# Mutating a nanobody against a bacterial cupin

The target is a bacterial cupin type-2 domain-containing protein.

Target sequence: MATALLCAGAGCARDSVLERASLGTHAVAGGKAVTRVEVQRLTLPPGFKAGPHTHPGPVVCYVTEGRILFQVKGQPARYYTAGQTIFEPASTPIERFDNDSSSAPATFIATYLLGDQDTELLHRLQ

Starting nanobody (VHH), numbered sequentially along the chain: QVQLVESGGGLVQPGRSLRLSCAASGYIYDDDFMAWYRQAPGKQRELVASIKSEDNTYYADSVKGRFTISRDNGKNTVYLQMNSLKPEDTAVYYCNVILLNYWGQGTQVTVSS

Modelled complex:
């Protein structure tokens, strides 16, 4: 009899080894002609602030450790923690991408969707 | 464009010291976050230490108390003083300007008896 372990192992509402959970769906306004995908693991020290910036293509960031304070210019800032995704739209001013912890790093996987003409991963806004 | 050249790696016995240097060419702000990362064989690259200013430094728990990061903005250079080295510190060490995401080729540190 393994009913309690099956429930704990697969979650109480699950009956299979394959589980799906959406982490978000994001429109790419106007589309993007993607010819390369660059994937990086980034660790930000405590107190890191990216400052205002844009990306030439969309970026999807999956947070693996710590938390990120993320803000698109003109929108409210929001915290993202491990297991959550952040979407940075192409050519859109990002006001904050910060690790405001005083002591802990934050780690995430950044997936950059880039076209042939995209030579830089981000552009600082002065 | 920024170029980063790491140096100072080598083979040392446990308990010894090394000093890594990272010479940067190109434009870097005095208060950019500079960092040392390392990558051991079969492992992912990890943050070791970072510095924004003399009063704003960070160290991973595995190196705290043994490693010291410093920067000389006049020489456009970042240093990592590594004391009491352990076999677990064996890795390729990379210097990085976090916001700019430029990487050098790294410098090998091997700690072996």
């Amino acid at each position: 009899m393994a009913t309690a372990l099956l429930c704990a192992g697969a979650g109480c509402a699950r009956d299979s080894v394959l589980e799906r959970a959406s982490l978000g769906t994001h429109a790419v306004a106007g589309g993007k002609a993607v010819t390369r995908v660059e994937v990086q693991r980034l660790t930000l020290p405590p107190g890191f602030k990216a400052g205002p910036h844009t990306h030439p293509g969309p970026v999807v960031c999956y947070v693996t450790e710590g938390r990120i304070l993320f803000q698109v210019k003109g929108q409210p800032a929001r915290y993202y923690t491990a297991g959550q995704t952040i979407f940075e739209p192409a050519s859109t001013p990002i006001e904050r991408f910060d690790n405001d912890s005083s002591s802990a790093p934050a780690t995430f996987i950044a997936t950059y969707l880039l076209g042939d003409q995209d030579t830089e991963l981000l552009h600082r806004l002065q | 464009q920024v170029q980063l050249v790491e140096s100072g790696g080598g083979l040392v016995q446990p308990g010894r010291s090394l000093r890594l240097s990272c010479a940067a060419s190109g434009y870097i702000y005095d208060d950019d976050f500079m960092a040392w990362y390392r990558q051991a064989p079969g492992k992912q690259r990890e943050l070791v230490a970072s510095i924004k200013s003399e009063d704003n430094t960070y160290y991973a728990d595995s190196v705290k108390g043994r490693f010291t990061i410093s920067r000389d903005n006049g020489k456009n250079t970042v240093y990592l003083q590594m004391n009491s080295l352990k076999p677990e510190d064996t890795a390729v060490y990379y210097c990085n300007v976090i916001l700019l995401n430029y990487w050098g080729q790294g410098t090998q540190v091997t700690v072996s008896s």

None of these binders has been made or assayed, and all structures and outcomes are computed predictions.

## 1. Y58→T/L100→S

Binder Y58, in CDR2, lies against target P45, P46 and P105, while L100, in CDR3, touches target R124. Y58→T/L100→S amounts to a large predicted downgrade to binding, so the starting design remains the running best. No reliable bound arrangement emerges. Two small polar residues probably supply too little packing surface, although their effects cannot be separated.

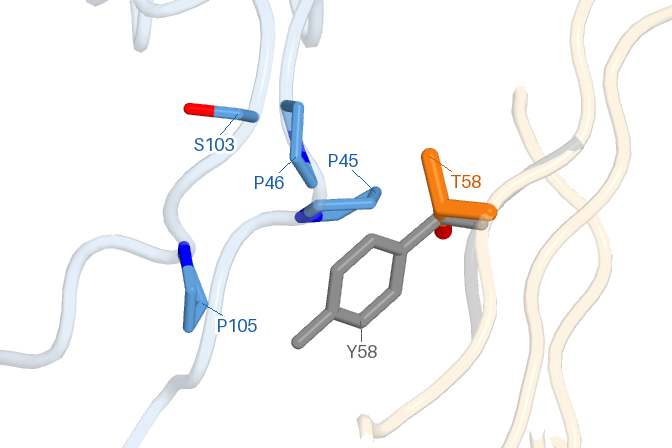
Y58→T near target P45, P46 and P105, with the old side chain gray, the new one orange and target residues blue. Dashes in these pictures mark polar contacts in a single prediction; the text follows the consensus of the predictions, so the two can differ.

## 2. I98→V

Binder I98, in CDR3, rests on target P45 and F48. When I98→V is applied, binding is expected to strengthen, and this mutant becomes the running best. Valine keeps both partners with one carbon fewer, suggesting that a smaller branched side chain fits more comfortably against the two rings.

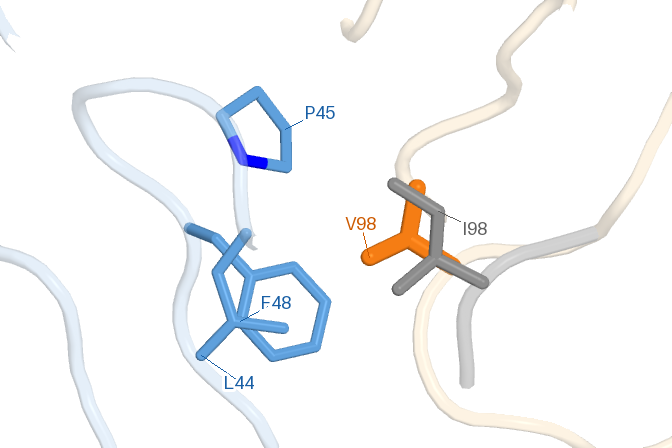
I98→V beside target L44, P45 and F48.

## 3. L99→F/L100→W

In CDR3, L99 contacts target F48, A50 and L122, while L100 only grazes target L122 and R124. In silico, the affinity of L99→F/L100→W improves over the running best, and both mutations are carried forward.

F99 retains the leucine's partners and adds target L44, H53 and F97, and W100 settles against target H53, L122 and R124. The larger rings appear to cover this partly aromatic surface more fully, outweighing a lost hydrogen bond between binder Y102 and target E120. Neither mutation can be credited alone.

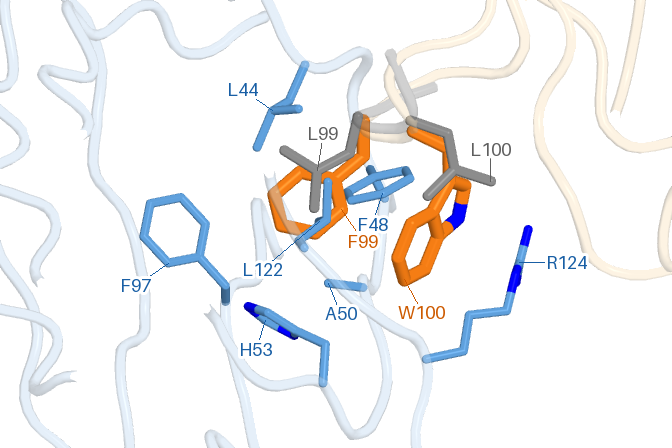
L99→F/L100→W among target L44, F48, A50, H53, F97, L122 and R124.

## 4. S50→W

Binder S50, in CDR2, sits against target P45. S50→W is a predicted downgrade to binding, and serine stays. Tryptophan reaches target P46 as well as P45, but the framework loses its hold: Y37 no longer hydrogen-bonds to the target T43 backbone, and both Q44 and the R45 backbone release target R41. The bulky ring may wedge the framework away.

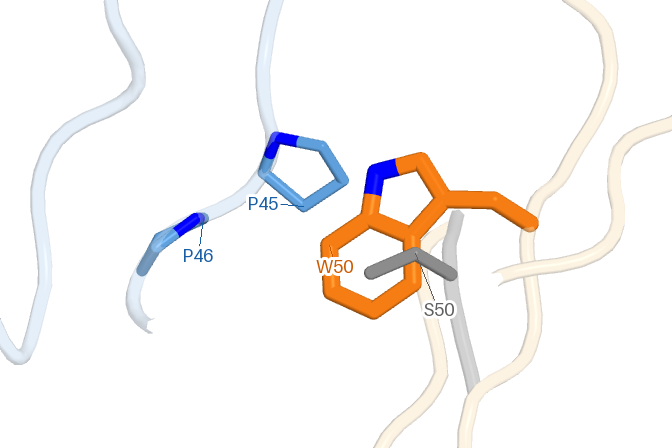
S50→W beside target P45 and P46.

## 5. Y29→R/F33→V

In CDR1, Y29 leans on target R124, and F33 covers target P45, G47 and F48. With Y29→R/F33→V applied, modelled binding strengthens, giving a new running best. V33 touches only target F48, while R29 stays against target R124 despite their like charges. These contacts do not explain the gain, and either mutation could be responsible.

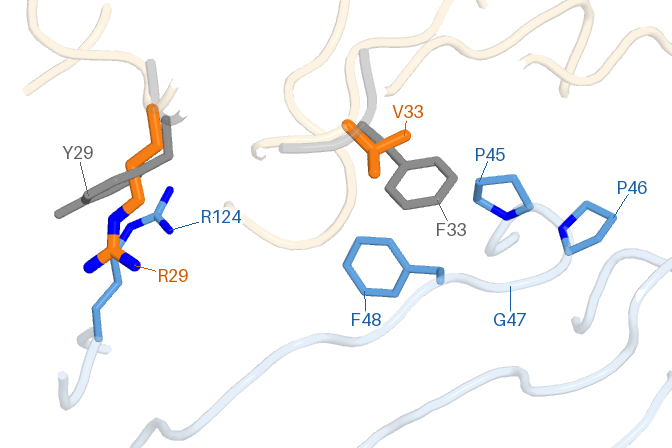
Y29→R/F33→V with target P45, G47, F48 and R124.

## 6. V33→L

Binder V33 has target F48 as its sole partner. The computed affinity of V33→L falls far below that of the running best, so valine is retained. Leucine touches both target P45 and F48, showing that an added contact need not help. Its shape may suit the site poorly, but size alone is a doubtful explanation because earlier designs accommodate phenylalanine here.

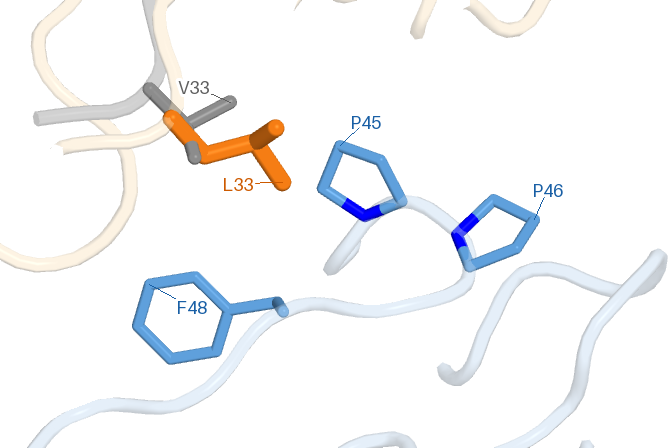
V33→L near target P45, P46 and F48.

## 7. F99→I/W100→H

Binder F99 now engages target F48, A50, H53, F97 and L122, and W100 meets target H53, L122 and R124. F99→I/W100→H registers as a modelled downgrade to binding and is dropped.

I99 gains target R124 but loses H53 and F97, while H100 merely brushes R124. Binder N101 also trades target L121 for L42. The smaller side chains probably cannot span the patch around target H53.

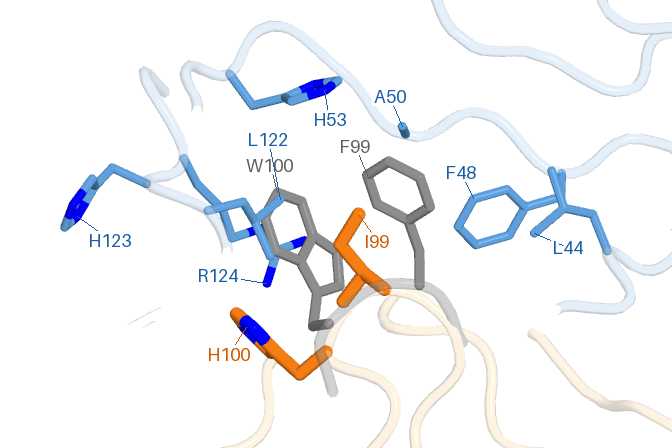
F99→I/W100→H with target F48, A50, H53, L122 and R124.

## 8. V98→F

Binder V98 is seated against target P45 and F48. When V98→F is applied, binding is predicted to weaken sharply, and the running best stands. The mutant has no dependable placement on the target. Since valine also outperforms isoleucine, the likely cause is too little room for a phenyl ring.

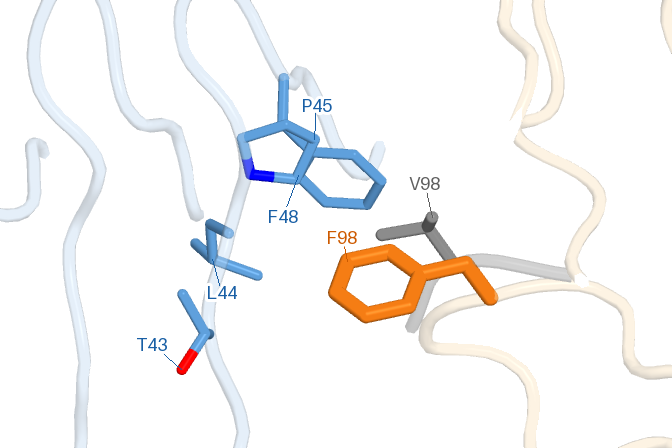
V98→F near target T43, L44, P45 and F48.

## 9. S50→N/Y58→F

In CDR2, S50 touches target P45, and Y58 lies on target P46 and P105. In silico, the affinity of S50→N/Y58→F declines steeply relative to the running best, and neither mutation is kept.

Neither new residue holds a stable contact, and the nanobody moves. Binder Y27 reaches target R124, and R29 hydrogen-bonds to the backbone of target K49 and A50. Meanwhile, V33 leaves target F48, and the hydrogen bonds from Y37 and Q44 to target T43 and R41 break. The tyrosine hydroxyl may matter, or asparagine may fit poorly at position 50.

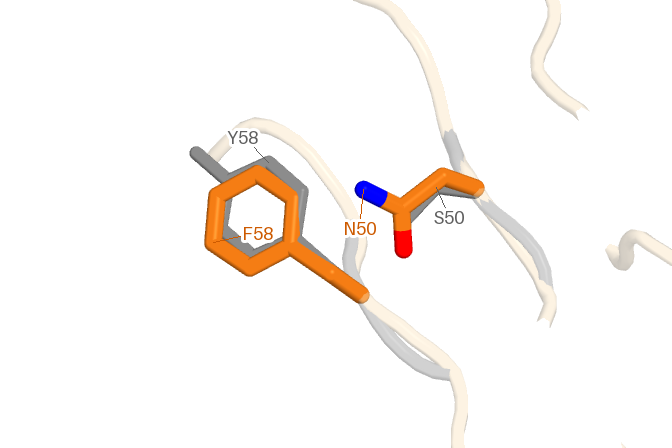
S50→N/Y58→F, with the old binder laid onto the new pose and no target residue close enough to draw.

## 10. Y58→S

This mutation alone removes the binder ring that meets target P46 and P105. Y58→S is a major predicted downgrade to binding and is discarded. Serine finds no lasting partner, and the nanobody shifts with the same gains and losses described for mutant 9. Aromatic rings stack well on proline, so the tyrosine plausibly anchors the binder's orientation.

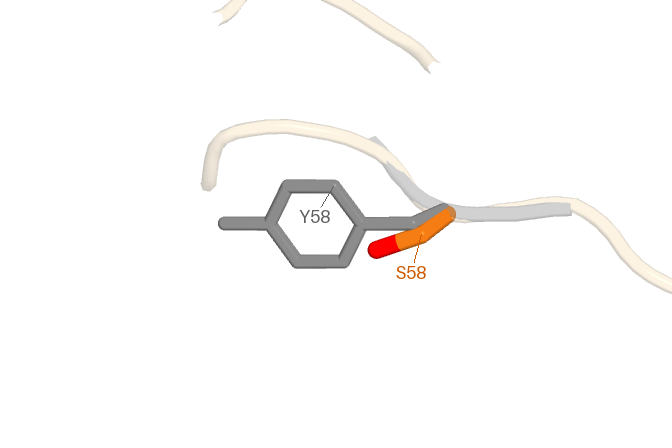
Y58→S, with the old binder overlaid on the new pose and no target residue within drawing range.

## 11. Y58→K

A long, charged side chain replaces the same tyrosine beside target P46 and P105. With Y58→K applied, binding is expected to weaken greatly, so tyrosine stays. Lysine makes no consistent contact. The displaced binder brings Y27 onto target R124 but again loses V33 packing and the Y37 and Q44 hydrogen bonds. A flexible chain apparently cannot substitute for the flat ring.

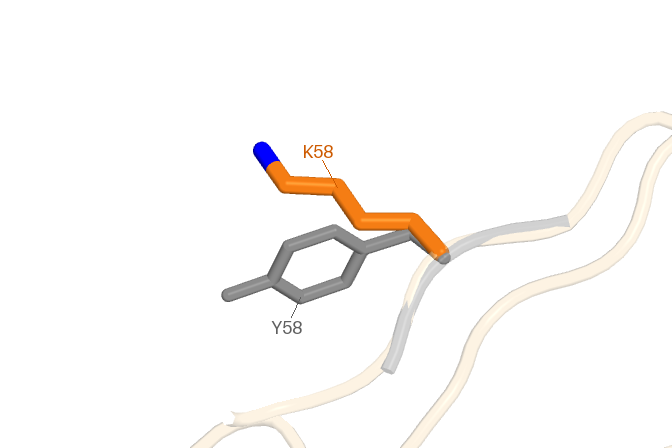
Y58→K, with the old binder superimposed on the new pose and no target residue near enough to show.

## 12. D32→L/W100→Q

Binder D32, in CDR1, forms a salt bridge with target R124, and W100 contacts target H53, L122 and R124. The computed affinity of D32→L/W100→Q declines relative to the running best, which is unchanged.

L32 only skims target R124, Q100 scarcely reaches target L122 and R124, and binder R29 loses its packing there. Binder Y58 and V98 gain target P45 and L44, respectively. Those additions probably fail to offset the combined loss of charge pairing and aromatic surface.

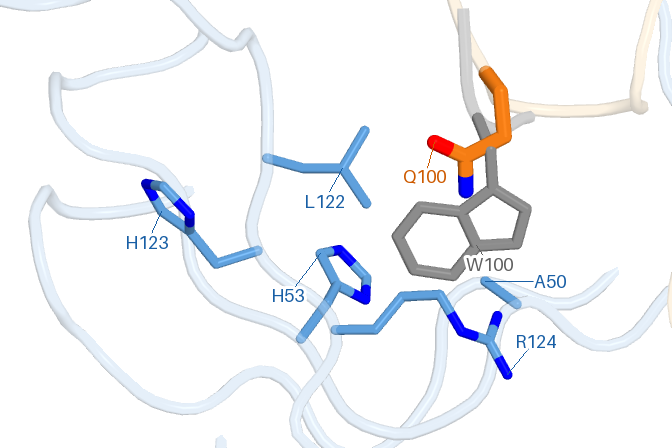
W100→Q near target H53, L122 and R124.

## 13. F99→L/W100→L

This mutant restores the original CDR3 leucines in place of rings that together cover target F48, A50, H53, F97, L122 and R124. F99→L/W100→L is a computed downgrade to binding and is not adopted.

L99 keeps target F48, A50 and L122, and L100 keeps only L122, although binder V98 gains target L44. In agreement with mutant 3, the aromatic pair seems to owe its advantage to longer reach.

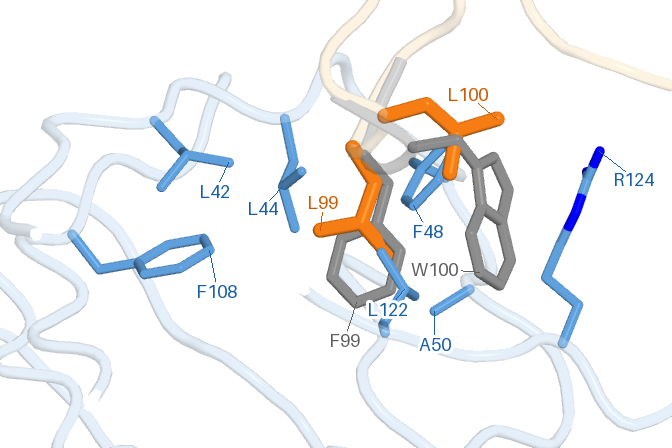
F99→L/W100→L with target F48, A50, L122 and R124.

## 14. D32→R/V98→T

Binder D32 pairs with target R124, while V98 contacts target P45 and F48. When D32→R/V98→T is applied, predicted binding weakens severely, and the running best holds.

R32 puts a positive charge near target R124, and T98 hardly meets target F48. As the binder shifts, V33 moves from target F48 to P45 and G47, R29 loses target R124, and F99 loses target F97. Charge repulsion and a hydroxyl in a nonpolar site are both plausible causes.

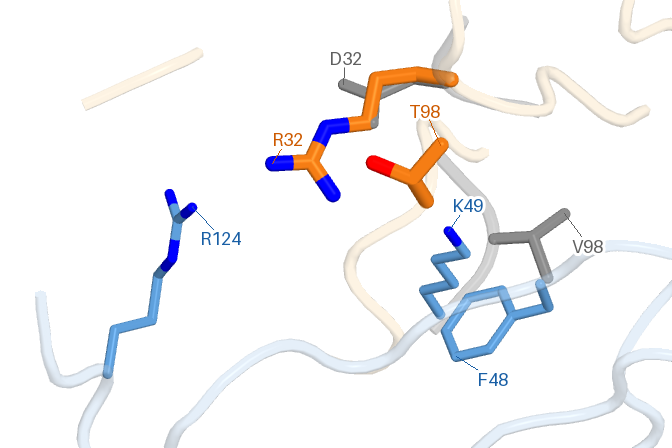
D32→R/V98→T near target F48, K49 and R124, with the old binder laid onto the new pose.

## 15. F99→E

Binder F99 nestles among target F48, A50, H53, F97 and L122. In silico, the affinity of F99→E drops far below that of the running best, so phenylalanine remains.

Glutamate makes only a glancing contact with target R124. In the altered pose, V33 gains target P45 and G47, and W100 gains target L42. However, R29 packing and the D32 salt bridge are lost, and V98 leaves target P45. Burying a carboxylate in this mostly hydrophobic patch is probably too costly.

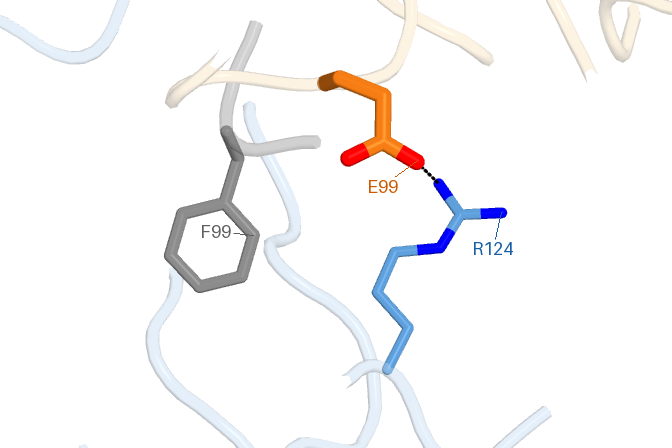
F99→E near target R124, with the old binder overlaid on the new pose.

## 16. V98→A

This mutation shortens the binder side chain facing target P45 and F48 to a methyl group. V98→A is a large predicted downgrade to binding and is set aside. Alanine maintains no contact, and the binder moves. Y27 and R29 gain the partners seen in mutant 9, while Y37 and Q44 release target T43 and R41. The site appears to need enough bulk to bridge the two rings.

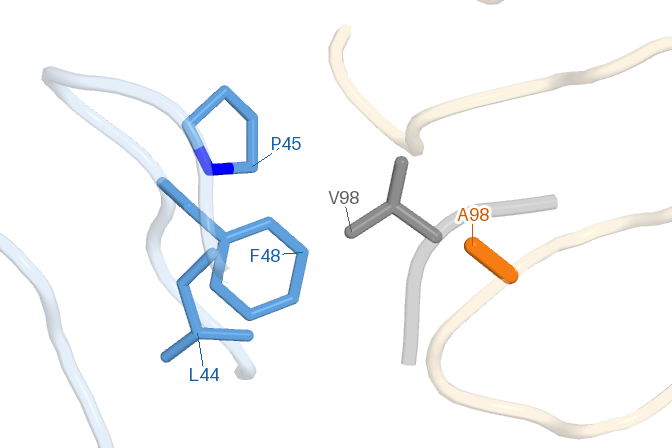
V98→A beside target L44, P45 and F48.

## Final design and target preferences

The overall best is mutant 5, which carries Y29→R/F33→V/I98→V/L99→F/L100→W. It is predicted to bind far better than the starting design, and its interface is modelled with confidence.

Final sequence: QVQLVESGGGLVQPGRSLRLSCAASGYIRDDDVMAWYRQAPGKQRELVASIKSEDNTYYADSVKGRFTISRDNGKNTVYLQMNSLKPEDTAVYYCNVVFWNYWGQGTQVTVSS

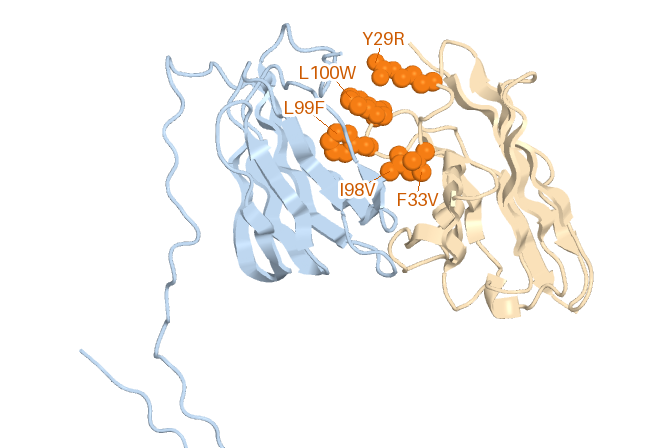
The final complex, with the target pale blue, the binder pale orange and side chains that differ from the start as orange spheres.

The predictions favor aromatic residues at three binder positions: tyrosine at 58 against target P46 and P105, and phenylalanine and tryptophan at 99 and 100 around target H53 and L122. Near target P45 and F48, they favor compact side chains, with valine at 33 and 98 and serine at 50. Position 98 is especially selective, since isoleucine fares worse than valine, and alanine and phenylalanine far worse.

The favored pose also keeps hydrogen bonds from binder Y37, Q44, R45 and N101 to the target strand bearing Q40, R41 and T43. The salt bridge from D32 to target R124 looks worth preserving, although no single mutation isolates its value or that of R29.

The predictions argue against removing the ring at 58, putting a negative charge at 99, shrinking 99 and 100 together, or introducing leucine at 33 or tryptophan at 50. New contacts gained at the expense of the framework hydrogen bonds consistently come with weaker predicted binding.